The target is the restriction system protein Mrr-like N-terminal domain-containing protein from Pandoraea apista.

Target sequence: MSYAELDAAILKSVSGGYVTYSYLISKHGRLADSLAKPDYVGERNGWRLIDRRLQALRKRGEITFSRKEGWTIAASQAAEERKS

Starting binder sequence: SKLDVFIELLEETHENGGPSPEARAAADRAFREELPVPPELQELANQQLKTLFDGVQAFAVFKKRGEMTLEDHLAELRALAADVRRFIEEAKQ

Every structure and binding outcome here is computed, and none is measured.

## Design 1: K50H/T51L/H73M

In the starting binder, the first incumbent, Lys50 forms salt bridges with target Asp33 and Glu43, Thr51 rests against target Ile25 and Ser26, and His73 hydrogen-bonds to target Ser22. With K50H/T51L/H73M, predicted binding drops sharply. No reliable complex emerges. Losing the lysine's charge may contribute, but the changes cannot be separated.

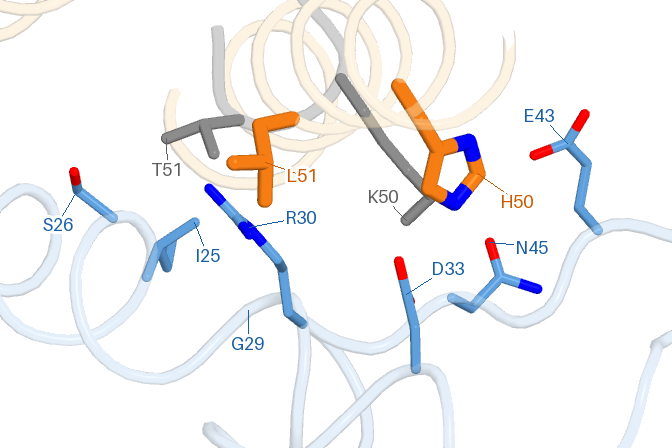
T51L and K50H near target Ile25, Ser26, Asp33 and Glu43, with old side chains gray, new ones orange and target residues blue. Dashes in these pictures mark polar contacts in a single prediction; the text goes by what most predictions agree on, which may be fewer bonds.

## Design 2: G55F

Binder Gly55, in helix 3, only grazes target Ile25. Per the model, G55F probably boosts affinity. The new ring lies against target Tyr21 and Ser22, and binder Arg65 and Glu67 gain hydrogen bonds to Tyr21. Phenylalanine likely fills space that glycine leaves empty. This design becomes the incumbent.

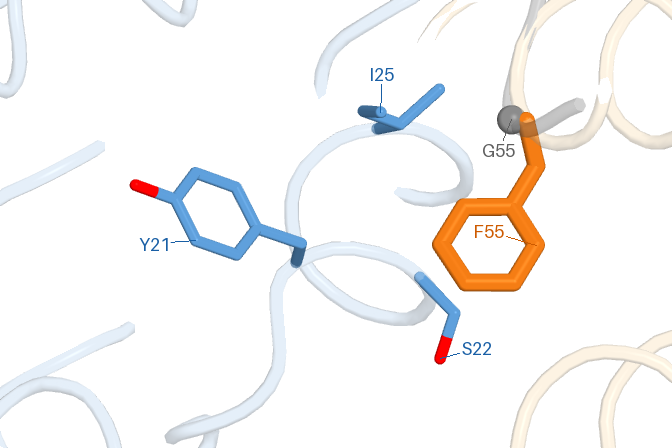
G55F with target Tyr21, Ser22 and Ile25.

## Design 3: Q47R/F62P/F87R

Binder Gln47 lies against target Arg30, Phe62 contacts target Tyr21 and Ile25, and Phe87 has no stable target contact. Next to the incumbent, Q47R/F62P/F87R is predicted to bind far worse. Its placement is uncertain. Proline within helix 3 is a plausible cause, though this design does not isolate it.

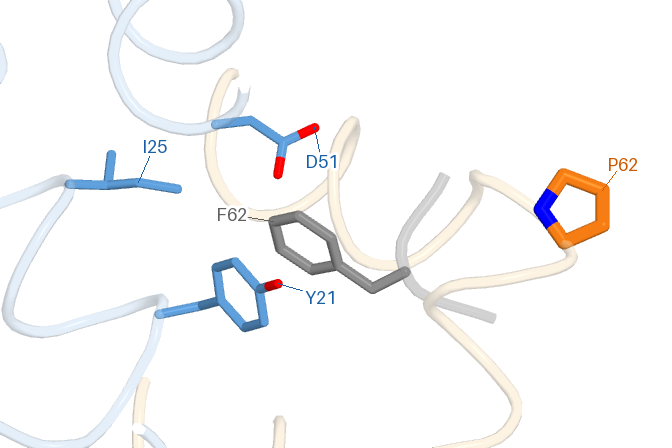
F62P overlaid on the earlier pose, with target Tyr21, Ile25 and Asp51.

## Design 4: F62P

F62P alone replaces the binder ring that meets target Tyr21 and Ile25. Predicted binding worsens greatly, with no dependable pose, so this change suffices for a large loss. Proline removes the aromatic surface and cannot donate a backbone hydrogen bond, which probably distorts the helix.

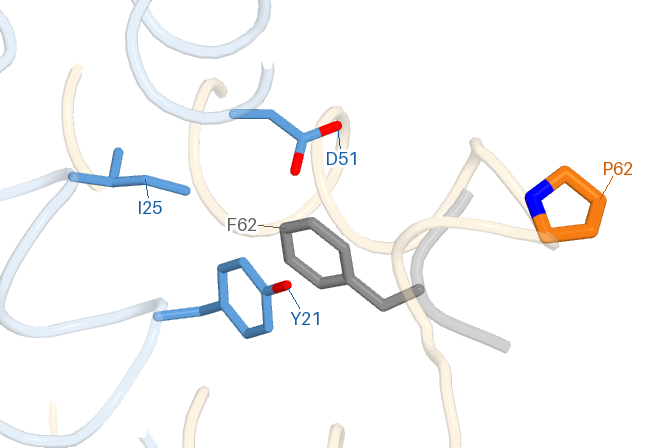
F62P superimposed on the earlier pose, beside target Tyr21, Ile25 and Asp51.

## Design 5: D54Y/F55L/E67M

Binder Asp54 touches target Trp47 near the like-charged Asp33 and Glu43, and Phe55 covers target Tyr21 and Ser22. The binder's loop residue Glu67 hydrogen-bonds to target Tyr21 and pairs with target Arg58. In D54Y/F55L/E67M, the modelled hold on the target is much weaker. No convincing complex forms. Methionine cannot reproduce the glutamate's polar contacts, which may be part of the cost.

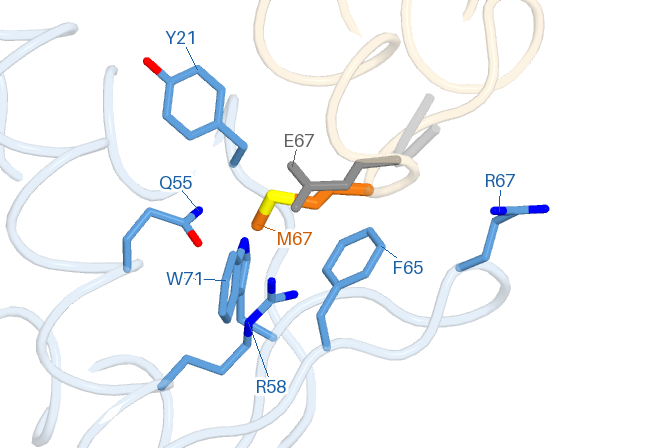
E67M with target Tyr21, Gln55, Arg58 and Phe65.

## Design 6: P39G/Q42E/Q47R

Binder Pro39 and Gln42 make no lasting target contact, while Gln47 touches target Arg30. With P39G/Q42E/Q47R, predicted recognition of the target is better. Arg47 keeps that contact and adds a salt bridge to target Asp33. The bridge may outweigh repulsion from Arg30, although the other changes could contribute. All three carry forward.

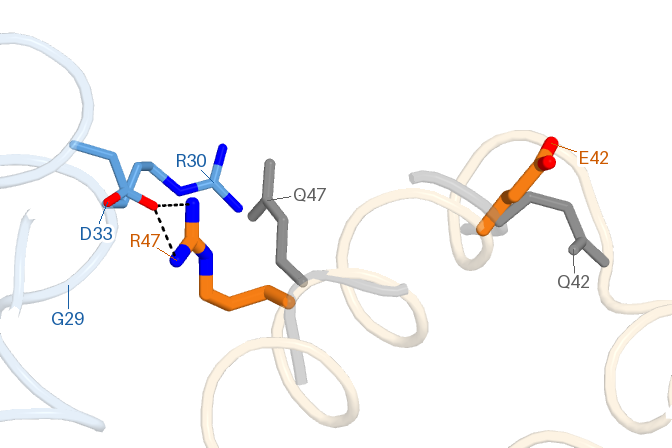
Q47R and Q42E with target Gly29, Arg30 and Asp33.

## Design 7: F62P

In the new incumbent, binder Phe62 still sits against target Tyr21 and Ile25. When F62P is made here, predicted binding falls steeply. Again no pose is trustworthy, suggesting that the latest changes cannot offset a missing ring and a disturbed helix.

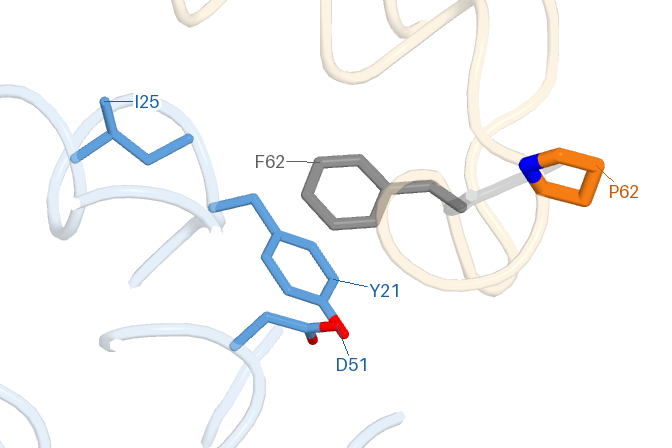
F62P placed on the earlier pose, with target Tyr21, Ile25 and Asp51.

## Design 8: V5A

Binder Val5, in helix 1, has no consistent target contact. Per the model, V5A probably lowers affinity. Alanine makes no steady contact either, so the interface offers no explanation. The smaller side chain might loosen the binder's own packing.

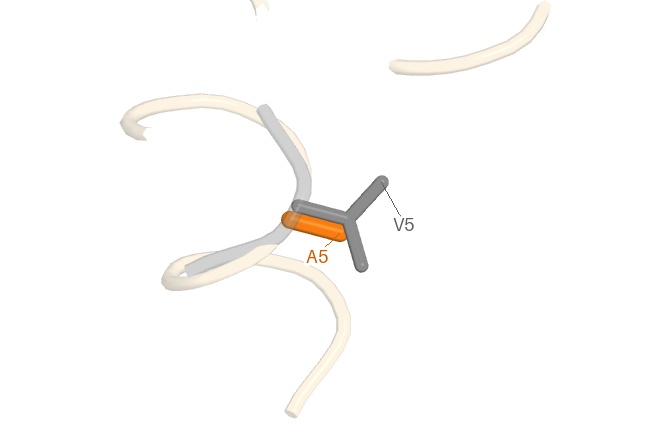
V5A, with no target residue close enough to draw.

## Design 9: R47Q/Q57K/F62P

Binder Arg47 pairs with target Asp33, Gln57 touches target Trp47, and Phe62 meets target Tyr21 and Ile25. Against the incumbent, R47Q/Q57K/F62P is expected to bind far worse. Lys57 gains a salt bridge to target Glu43, but binder Lys50 loses its own, and Gln47 cannot keep the bridge to Asp33. Pro62 retains Tyr21 but not Ile25, while binder Arg65 and Glu67 lose their hydrogen bonds to Tyr21. This fits the earlier proline results, though the other changes may add to the loss.

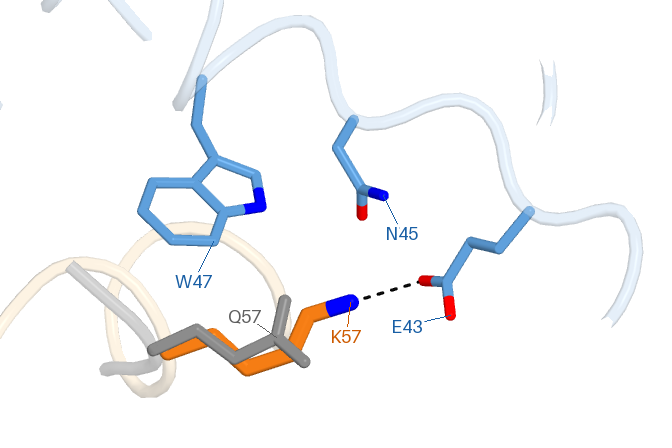
Q57K with target Glu43, Asn45 and Trp47.

## Design 10: E11K

E11K reverses a charge in binder helix 1, where Glu11 has no persistent target contact. Predicted binding improves. Lys11 also stays clear of the target, while binder Leu80 now touches target Ser22. Any benefit is presumably indirect, and the contacts do not establish its cause. The change is kept.

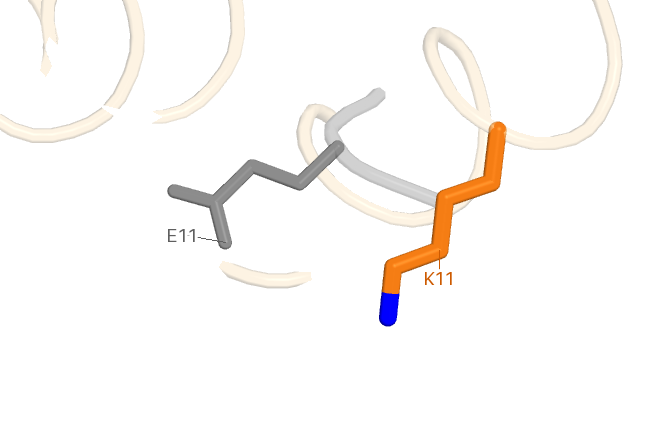
E11K with the old binder laid onto the new pose and no target residue in range.

## Design 11: L80H

Binder Leu80, in helix 4, lies against target Ser22. In the L80H variant, the computed hold on the target is far weaker. Histidine keeps Ser22 and also reaches target Ser26, so lost contact is not the explanation. A polar ring may fit poorly where leucine packs.

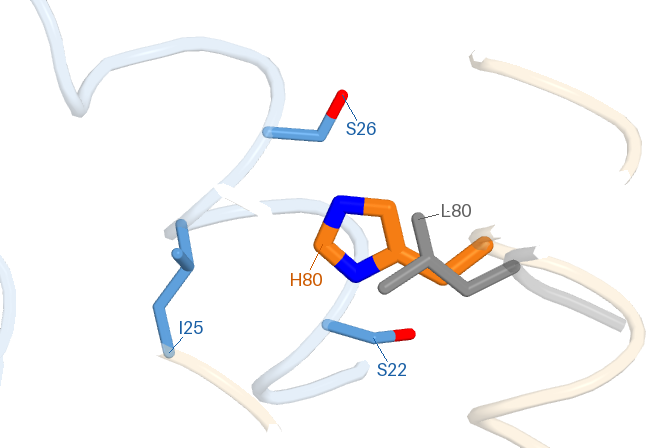
L80H with target Ser22, Ile25 and Ser26.

## Design 12: G18T/K64R/H73G

In the incumbent, none of binder Gly18, Lys64 and His73 holds a steady target contact. With G18T/K64R/H73G, modelled recognition is better. The replacements add no stable contacts, and binder Phe55 and Leu80 lose touch with target Tyr21 and Ser22, respectively. The contacts leave the gain unexplained. This design becomes the incumbent.

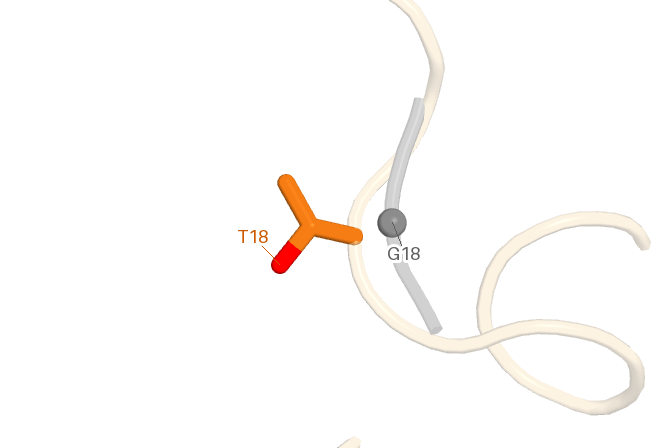
G18T, with no target residue near enough to show.

## Design 13: V61W/E67D/T69W

Binder Val61 rests on target Trp47, Glu67 engages target Tyr21, Arg58 and Phe65, and Thr69 skims target Arg67. With V61W/E67D/T69W, predicted binding goes down sharply. Trp61 adds contact with target Arg48, and Trp69 settles against Arg67, but Asp67 loses the hydrogen bond to Tyr21 and the salt bridge to Arg58. Aspartate is probably too short, though the bulky tryptophans may share responsibility.

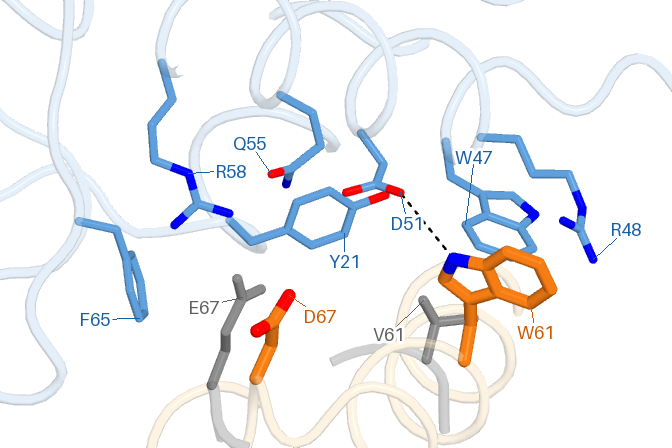
E67D and V61W with target Tyr21, Trp47, Arg48, Arg58 and Phe65.

## Design 14: R24F/E67D/E76K

Binder Arg24 only brushes target Glu43, Glu67 links target Tyr21 and Arg58, and Glu76 touches target Thr20 and hydrogen-bonds to target Ser22. Per the model, R24F/E67D/E76K probably lowers affinity greatly. The complex is poorly defined. Shortening one glutamate and reversing the other's charge could both disrupt polar contacts, but neither change is tested alone.

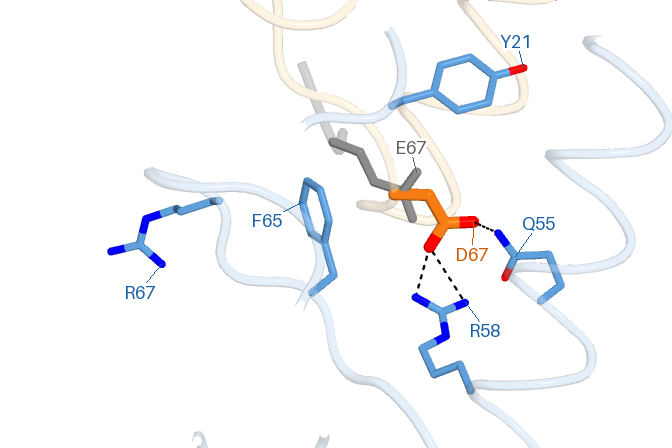
E67D with target Tyr21, Arg58 and Phe65.

## Design 15: F55Q

Binder Phe55 now rests on target Ser22. Next to the incumbent, F55Q is predicted to bind far worse. Gln55 hydrogen-bonds to target Ser22 and Ser26, yet binder Met68 loses target Tyr21, and binder Glu76 loses target Thr20 and its bond to the Ser22 backbone. The new bonds apparently cannot replace the ring's bulk, which may help seat the surrounding interface.

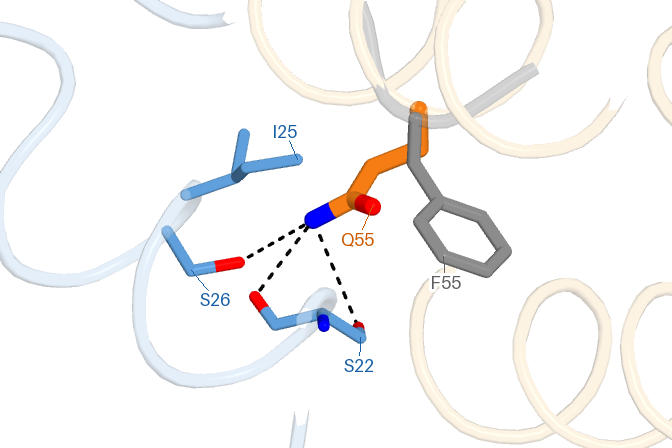
F55Q with target Ser22, Ile25 and Ser26.

## Design 16: E43W/A58L/R65L

Binder Glu43 is at the fringe of target Arg30, Ala58 sits against target Trp47, and Arg65 bonds to target Tyr21 and Asp51. For E43W/A58L/R65L, computed binding worsens greatly. No credible pose results. Leu65 cannot supply arginine's salt bridge or hydrogen bond, and Leu58 may crowd Trp47, but their shares are unknown.

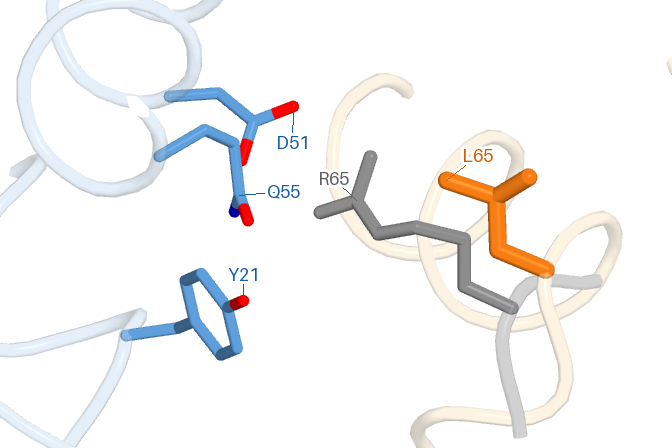
R65L overlaid on the earlier pose, with target Tyr21, Asp51 and Gln55.

## Design 17: R47Y/F62I/E76N

Binder Arg47 pairs with target Asp33, Phe62 spans target Tyr21 and Ile25, and Glu76 contacts target Thr20 and Ser22. In R47Y/F62I/E76N, the predicted hold on the target is weaker. Tyr47 trades the salt bridge for a hydrogen bond to the backbone of target Arg30. Ile62 keeps only Tyr21, and Asn76 keeps Ser22 but loses Thr20. Lost charge pairing and shorter reach may each contribute.

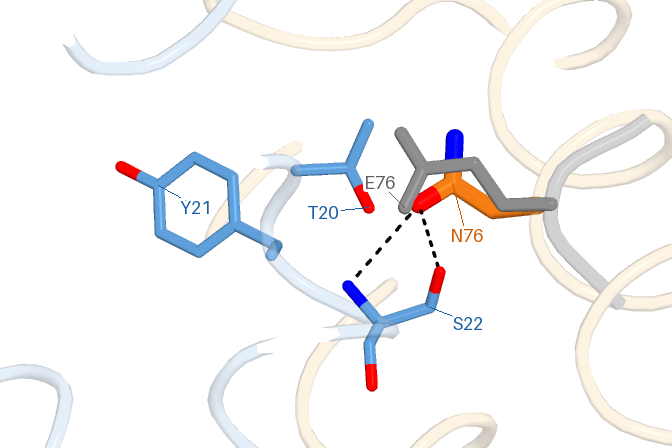
E76N with target Thr20, Tyr21 and Ser22.

## Final design and interface preferences

The best overall is design 12, which carries E11K/G18T/P39G/Q42E/Q47R/G55F/K64R/H73G. It is predicted to bind far better than the start, with a confidently modelled interface.

Final binder sequence: SKLDVFIELLKETHENGTPSPEARAAADRAFREELPVPGELEELANRQLKTLFDFVQAFAVFKRRGEMTLEDGLAELRALAADVRRFIEEAKQ

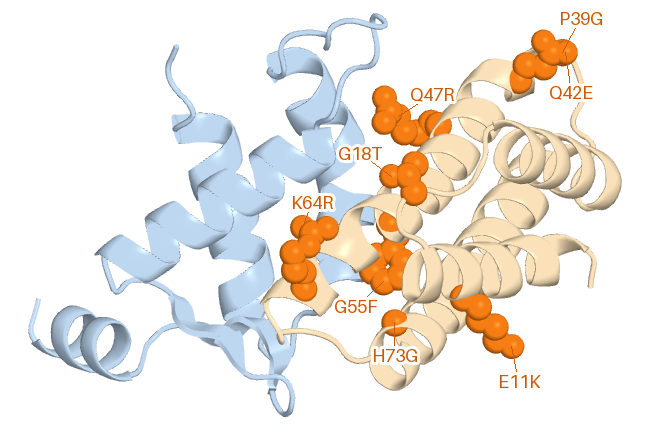
The final complex, with the target pale blue, the binder pale orange and side chains that differ from the start as orange spheres.

The predictions favor an intact binder helix 3 with phenylalanine at position 55, against target Ser22, and at position 62, against target Tyr21 and Ile25. These are the interface preferences best supported by single changes. Binder Asp54, Gln57, Ala58 and Val61 surround target Trp47, and no design that enlarges them is predicted to gain.

Combined changes suggest that long, charged side chains suit the polar sites: binder Arg47 and Lys50 for target Asp33, Arg65 for target Asp51 and Tyr21, Glu67 for target Arg58 and Tyr21, and Glu76 for target Thr20 and Ser22.

The predictions disfavor proline at binder position 62, glycine or glutamine at 55, histidine at 80, alanine at 5 and, less certainly, aspartate at 67. Extra contacts do not ensure better predicted binding, and positions away from the interface, such as 11, can matter too.